Editing a minibinder against a bacterial RsaL-like protein

The binder covers a mostly helical surface of an RsaL-like helix-turn-helix domain protein from bacteria, where aromatic and aliphatic side chains lie between polar and charged ones. It is a 75-residue minibinder that meets this surface with its first and third helices.

Target sequence: MSEPKLLCESGEAALELRKRLGINQTVFWRHVGVTQSGGSRYESGRIVPAQVLWALHFVYGSEKEAQELLAQLRQPVTKETVTDEHDRTQ

Starting binder sequence: SSKLEIAREFADVAREVLAQLPEDPEYDRYLEDIDAILAAAQTPEEIIASLVRRSDVFYRAQQKLRRKLAAEKNN

A model of the two together, with the target as the first chain:
């Protein structure tokens, strides 16, 4: 697993996030540029493109989570030896 | 707001990644597009969504850079 750590790694995870946030399906997906019908298909098991997973991360994630993804995107060869519970100190 | 700062950092990251790869007119056009999106009079959420929707070029460039760096590590 060399992919960046994401807030949602699937449509099912996005469904769970939407339920936690209490936002209706149309509004939730619109904020990441996805139609309601497209979002419904993702929630039902359609494979979610990486850039949509990124959008979910940036729009719905915390500022810290967004910064962590940006750091990973800046350094595509990641995860060499970072196992610390704390983030990198940079 | 913090979302706008994140969008600007996303653009900066894209520039840094593309700068590590051979020049390509597609990269130049992509960077111009994201500059235009950042300059648009939109909410930070709309800016982020627009940037991410256009990030297929950036995604492919990252995969290329990842392979390049992994090969250098193994050599």

At the outset, the binder's first helix runs along target Phe58, Leu70, Leu73 and Arg74, while its third reaches from target Gly33 past Trp54 to Pro76 and Val77. All structures and binding outcomes here are computed, not measured. Each mutant is built from and compared with the reference, the best design so far, and every edit is to the binder.

1. Following Glu9 to Val, Val52 to Tyr and Gln62 to Val, the binder is predicted to bind far less tightly. In the starting design, Glu9 hydrogen-bonds to target Gln67, Gln62 hydrogen-bonds to the backbone of target Leu73, and binder Val52 rests against target Gln51 and Ala55. Valine side chains can make neither bond, and tyrosine needs much more room. The mutant has no reliable modelled placement, so these remain possible causes only.

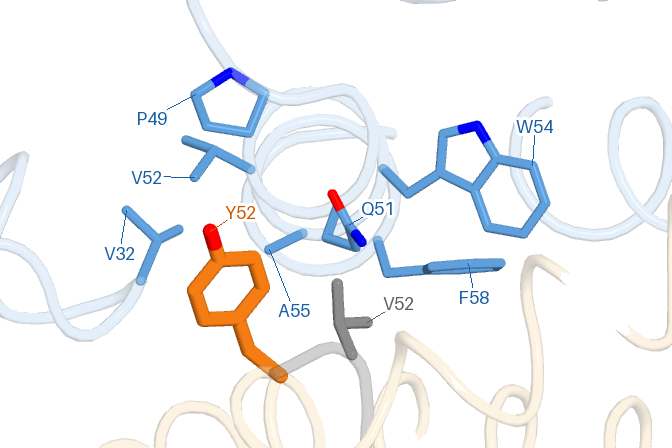
Val52 to Tyr near target Val32, Gln51 and Ala55, with the old side chain gray, the new one orange and target residues blue. Only one of the repeated predictions is pictured each time, with dashes for its possible hydrogen bonds; a bond that most other predictions lack is treated as absent in the text.

2. With Phe10 to Tyr, Val52 to Thr and Asp56 to Glu, interaction with the target is predicted to be favoured. Tyr10 keeps the ring's contacts with target Trp54, Phe58 and Leu70, and Glu56 only grazes target Gln51. Thr52 retains target Ala55 and trades Gln51 for target Val32 and Val52. Elsewhere, binder Lys3 adds a hydrogen bond to the backbone of target Gly61, binder Glu45 meets target His31, and binder Ser55 meets target Gln51. This comparison cannot divide the credit, and all three edits enter the new reference.

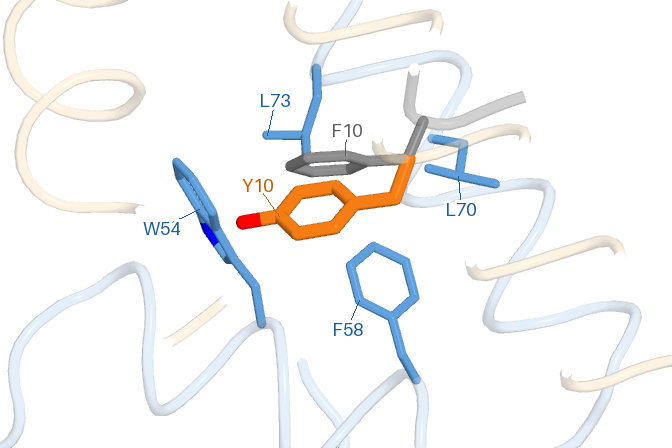
Phe10 to Tyr among target Trp54, Phe58, Leu70 and Leu73.

3. The mutant with Lys3 to Phe, Tyr10 to Ile and Arg66 to Glu performs far worse than the reference in prediction. No dependable complex emerges. Phenylalanine cannot replace the hydrogen bonds from Lys3 to the backbone of target Phe58, Val59 and Gly61. Isoleucine removes the ring beside target Trp54 and Phe58, and glutamate shortens the side chain at target Pro76 and reverses its charge. Any of these could matter.

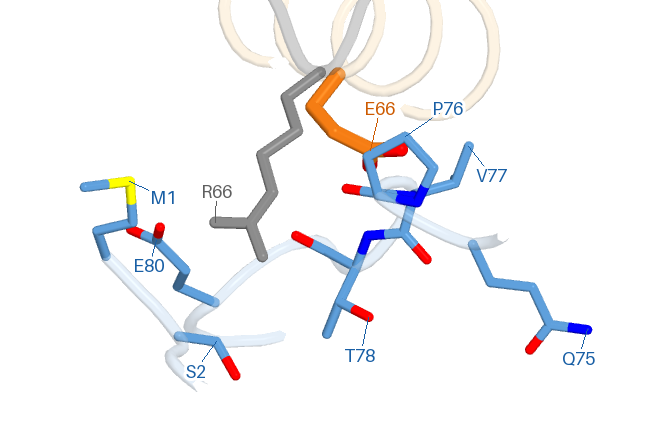
Arg66 to Glu, overlaid on the reference pose near target Pro76, Val77 and Glu80.

4. Under Lys3 to Asp, Glu9 to Gln and Leu69 to Phe, predicted binding is far worse. The reference has Glu9 against target Leu70 and Leu69 against target Val77, but the mutant's position is uncertain. Lysine's amine suits backbone carbonyl oxygens, which a short, negative aspartate would tend to repel. That is a plausible cause, though the other edits may contribute.

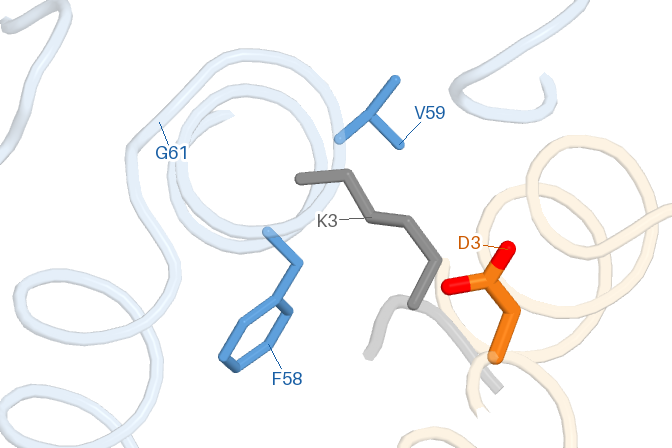
Lys3 to Asp, superimposed on the reference pose beside target Phe58, Val59 and Gly61.

5. Following Glu16 to Tyr, Arg53 to Lys and Leu69 to Trp, the binder is expected to hold the target far less tightly. Tyr16 lies against target Arg74 but cannot keep glutamate's salt bridge. Lys53 loses the contact arginine made with target Gly33, while Trp69 touches target Val77 just as leucine did. Binder Glu9 regains its hydrogen bond to target Gln67, apparently too little to offset the losses.

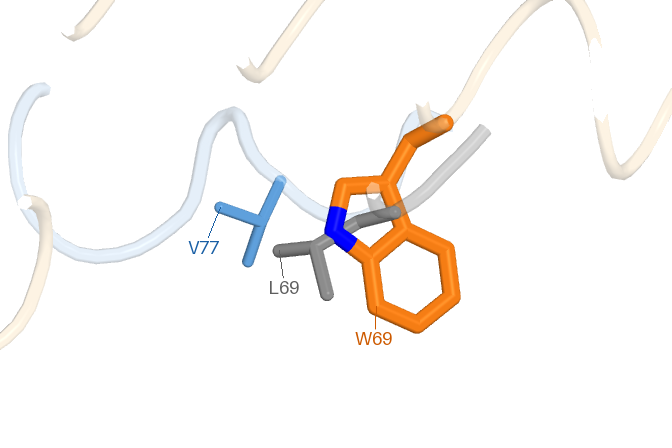
Leu69 to Trp next to target Val77.

6. With Ile6 to Tyr, Ala49 to Leu and Tyr59 to Phe, the modelled interaction is strongly disfavoured. In the reference, Ile6 fits among target Phe58, Ala66 and Leu70, Ala49 sits against target Val32, and Tyr59 covers target Ala50 and Trp54. Two edits add bulk at existing contacts and the third removes a hydroxyl. Crowding is conceivable, but there is no trustworthy structure in which to check it.

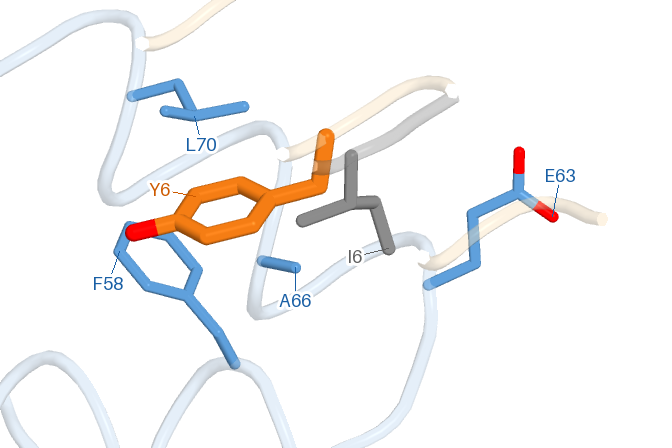
Ile6 to Tyr, laid over the reference pose near target Phe58, Ala66 and Leu70.

7. Against the target, the mutant carrying Ile6 to Ala, Ile48 to Met and Arg66 to Lys is predicted to fare far worse. It finds no well-defined position. Alanine removes most of the hydrophobic surface that Ile6 offers target Phe58 and Leu70. Methionine brings a more flexible chain to target Val59, and lysine replaces arginine at target Pro76. The truncation is the most drastic change chemically, but it is not tested alone.

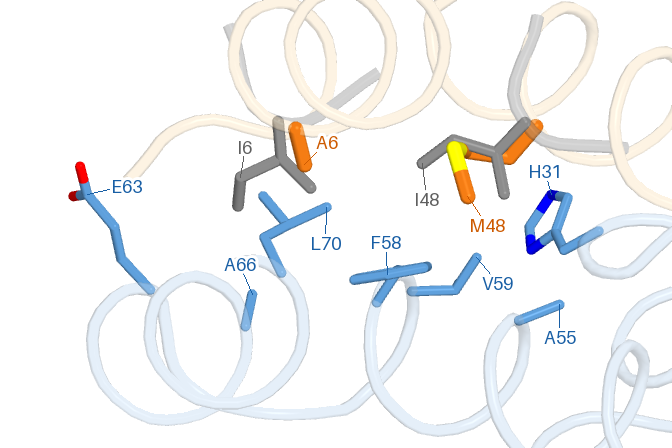
Ile6 to Ala and Ile48 to Met, overlaid on the reference pose near target Phe58, Val59, Ala66 and Leu70.

8. Under Lys3 to Ile, Ile6 to Phe and Tyr59 to His, computed binding is far worse. The docking is again uncertain. The edits remove the amine that bonds to the target backbone, put a ring against target Phe58, and offer target Trp54 a smaller, more polar partner. Lys3 and Ile6 have now been replaced in several unfavourable mutants, which suggests keeping them, although other edits were always present.

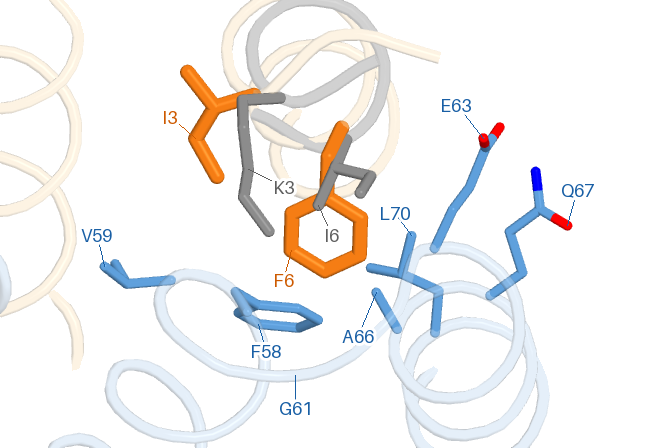
Ile6 to Phe and Lys3 to Ile, placed on the reference pose beside target Phe58, Val59, Gly61 and Ala66.

9. Following Glu45 to Ile, Arg66 to Leu and Asn74 to Ser, predicted binding is far weaker. Ile45 still meets target His31, Leu66 only brushes target Pro76, and binder position 74 has no lasting contact in either form. The binder shifts, taking Ile6 away from target Phe58 and Thr52 away from target Val32 and Val52. The cost may therefore lie in contacts some distance from the edits.

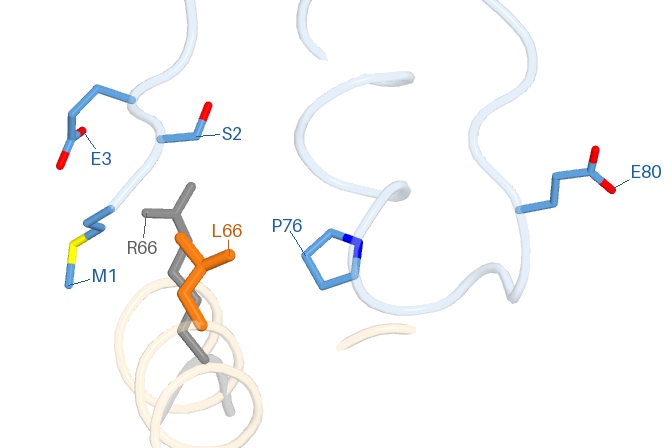
Arg66 to Leu near target Glu3, Pro76 and Glu80.

10. With Val13 to Leu, Thr52 to Val and Ala70 to Lys, interaction is predicted to be strongly disfavoured. Leu13 keeps valine's contacts with target Leu73 and Arg74, and binder position 70 stays clear of the target. Binder Val52 retains target Ala55 but loses target Val32 and Val52, and binder Gln62 leaves target Pro76. Among the edited sites, position 52 shows the clearest loss.

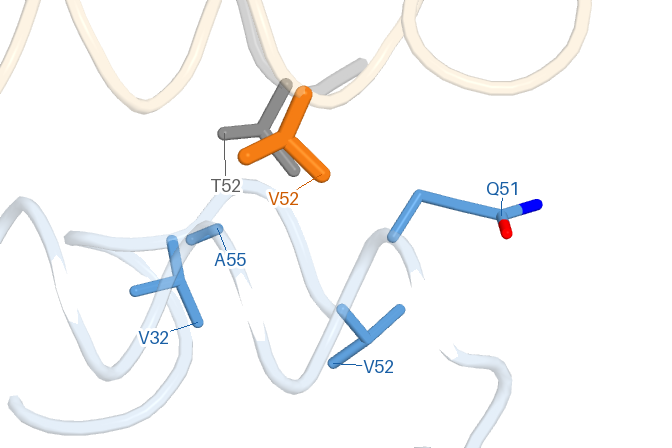
Thr52 to Val among target Val32, Gln51, Val52 and Ala55.

11. The Asp12 to Glu mutant performs worse than the reference in prediction. Aspartate makes only a glancing contact with target Arg74, and the longer glutamate makes no consistent one. Binder Lys3 gains a contact with target Glu63, while binder Gln62 loses target Pro76. These small changes do not clearly explain the result.

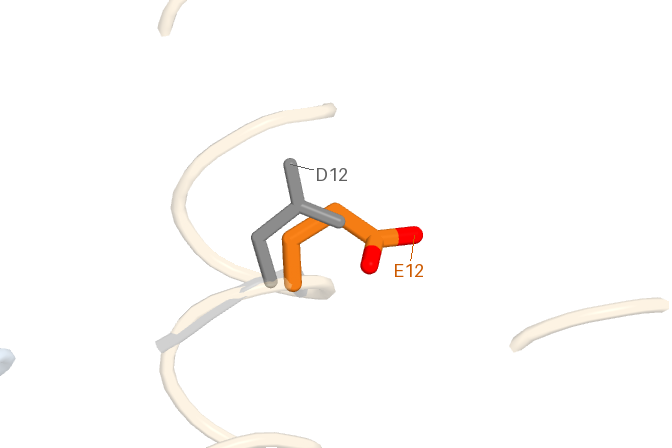
Asp12 to Glu, with the old binder laid onto the new pose and no target residue near enough to draw.

12. Under Thr52 to Val alone, predicted binding is far worse. Valine returns to target Gln51 and Ala55 and gives up target Val32 and Val52. Binder Lys3 also loses its bond to target Gly61, Glu45 leaves target His31, and Ile48 leaves target Val59. Threonine and valine are nearly the same shape, differing by a hydroxyl in place of a methyl. The hydroxyl thus seems to help seat the binder, although no hydrogen bond from it to the target is seen. This also points to Thr52 as a contributor in mutant 2.

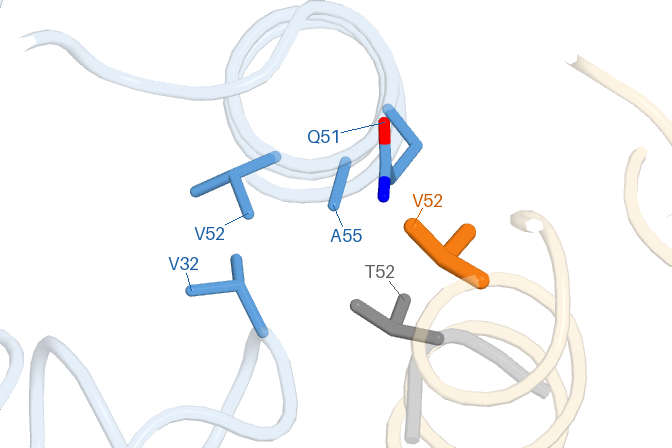
Thr52 to Val as a single edit, beside target Val32, Gln51, Val52 and Ala55.

13. Following Glu16 to Lys, Glu45 to His and Ala49 to Phe, the binder is expected to bind less tightly. Lys16 puts a positive charge near target Arg74 in place of a salt bridge, and His45 only skims target His31 and Val59. Phe49 extends alanine's contact with target Val32 to His31 and Gly33. New salt bridges join binder Asp12 to target Arg74 and binder Arg66 to target Glu3. However, binder Lys3 loses its bonds to target Val59 and Gly61, and Ile6 leaves target Phe58. The repulsion and these losses may outweigh the gains.

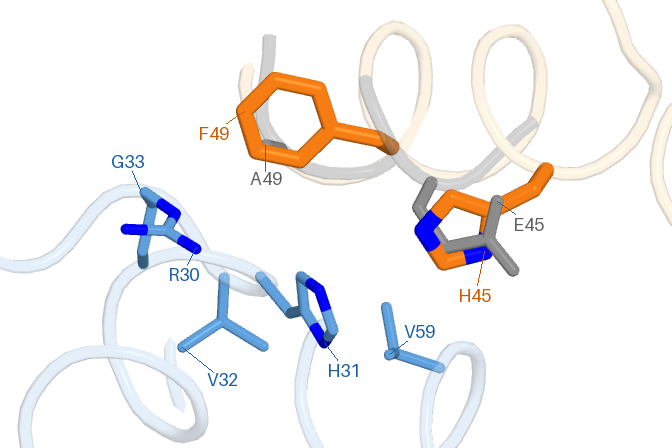
Ala49 to Phe and Glu45 to His near target His31, Val32, Gly33 and Val59.

14. With Glu9 to Pro, the computed interaction is strongly disfavoured. Glu9 lies against target Leu70 in the reference, and the mutant cannot be placed with confidence. Proline lacks the backbone amide hydrogen that a helix needs, so it probably distorts the first helix, which also carries Lys3, Ile6 and Tyr10.

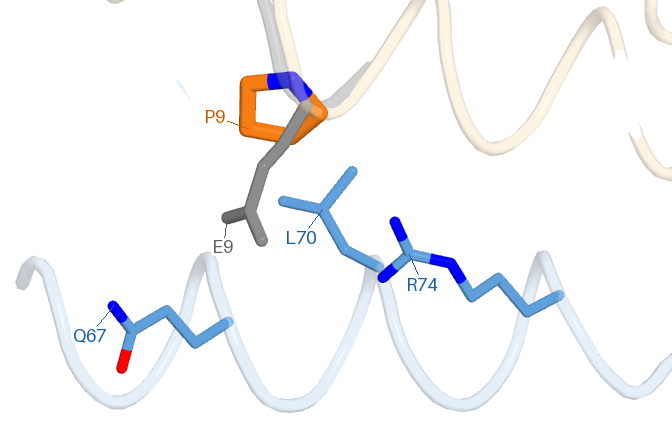
Glu9 to Pro, overlaid on the reference pose near target Gln67, Leu70 and Arg74.

15. Against the target, Ile48 to Val is predicted to perform worse than the reference. Valine keeps target Val59 and adds target Phe58, and binder Glu16 rests against target Arg74. Yet binder Glu45 leaves target His31, and Thr52 parts from target Val32 and Val52. The shorter side chain may let the third helix settle differently, at its neighbours' expense.

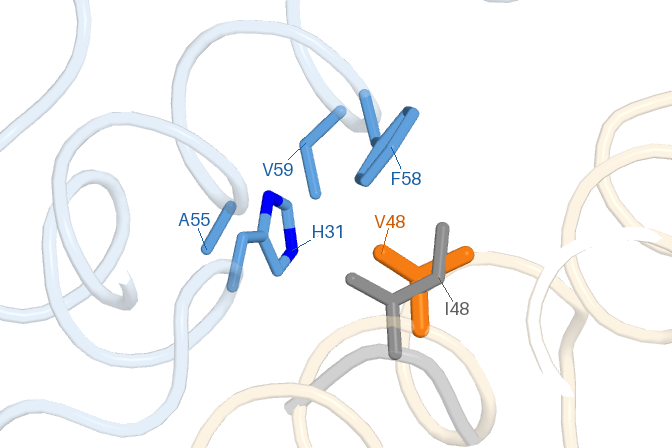
Ile48 to Val near target His31, Ala55, Phe58 and Val59.

16. Under Ser55 to Gly, predicted binding is better. Serine presses against target Gln51, whereas glycine hardly reaches it, and binder Gln62 loses target Pro76. The contacts alone do not explain the gain. Glycine usually destabilises helices, but removing the side chain may ease a tight fit here. Gly55 is carried into the new reference.

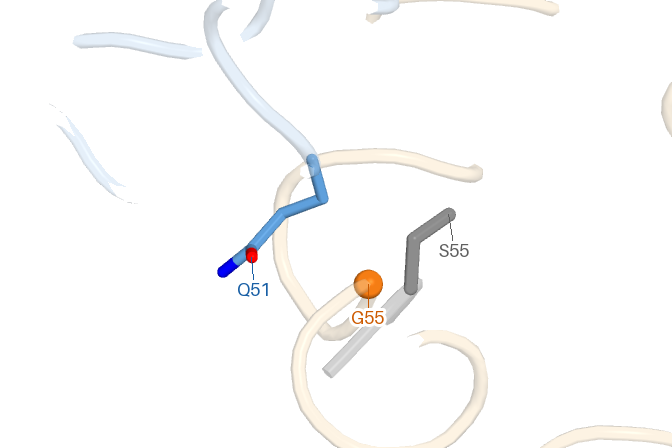
Ser55 to Gly beside target Gln51.

17. Following Gly55 to Thr, the binder is predicted to bind far less tightly. Threonine meets target Trp54, and binder Val13 gains target Leu70. Meanwhile, binder Lys3 loses its bond to target Gly61, Tyr10 leaves target Leu73, and Glu45 leaves target His31. Glycine, serine and threonine rank in order of increasing size from best to worst, which suggests that there is little room at this position.

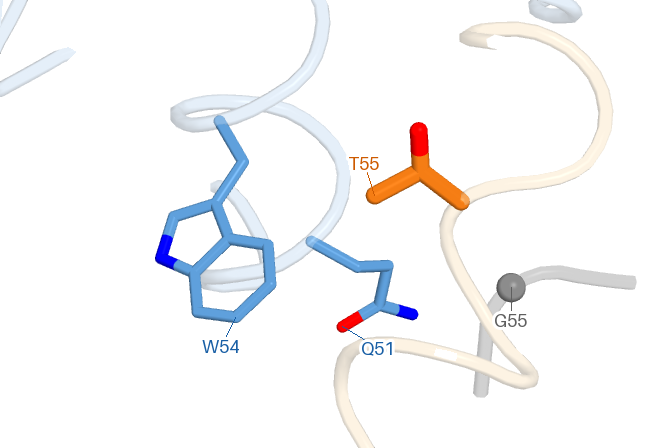
Gly55 to Thr next to target Gln51 and Trp54.

18. With Val17 to Thr, Ile48 to Phe and Gln62 to Leu, the modelled interaction is favoured. Position 17 moves its faint contact from target Leu73 to Val77. Phe48 gives up target Ala55 but keeps target Phe58 and Val59, hydrophobic partners suited to a ring. Leu62 forfeits the hydrogen bond to target Leu73 and lightly touches target Trp54, Leu73, Pro76 and Val77. Binder Gln20 gains a hydrogen bond to the backbone of target Val77, binder Leu65 moves from target Pro76 to Val77, and Tyr10 leaves target Leu70. No edit can be credited alone, and all three are kept.

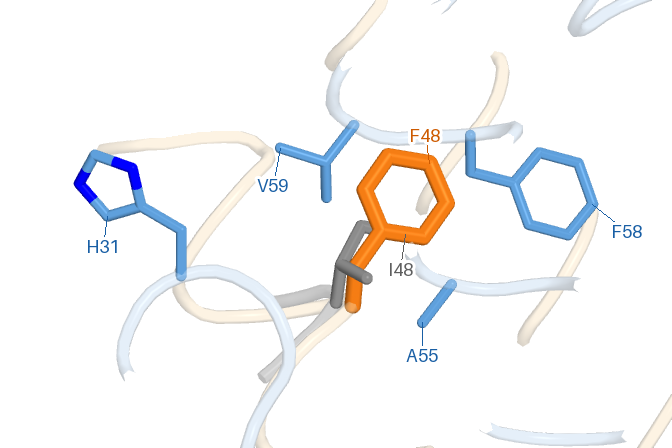
Ile48 to Phe near target His31, Ala55, Phe58 and Val59.

Mutant 18 is the best design overall, with a confidently modelled interface and predicted binding far better than that of the start. It carries Tyr10, Thr17, Phe48, Thr52, Gly55, Glu56 and Leu62.

Final binder sequence: SSKLEIAREYADVARETLAQLPEDPEYDRYLEDIDAILAAAQTPEEIFASLTRRGEVFYRALQKLRRKLAAEKNN

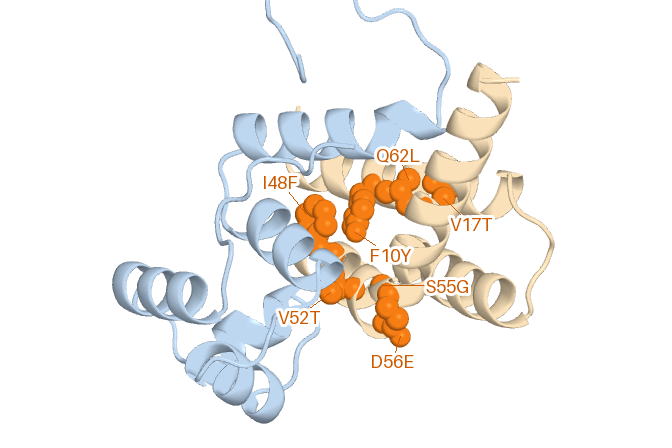
The final complex, with the target pale blue, the binder pale orange and side chains that differ from the start as orange spheres.

The predictions favour a binder that covers the target's Trp54, Phe58 and Val59 with hydrophobic side chains, supplied here by binder Ile6, Tyr10, Phe48, Phe58 and Tyr59. Polar groups secure the edges, with binder Lys3 bonding to the backbone of target Phe58, Val59 and Gly61, and binder Gln20 to that of target Val77. Target Arg74 appears to suit an acidic neighbour, Glu9 in the final model, and binder Leu65 and Arg66 cover target Val77 and Pro76. Most of these preferences rest on modelled contacts and combined edits.

The firmest guidance comes from single edits. The predictions favour threonine over valine at binder position 52, glycine at 55, aspartate over glutamate at 12, and a side chain larger than valine at 48. They argue against proline within the first helix and added bulk at 55 and, less directly, against removing the amine of Lys3 or placing a positive charge beside target Arg74.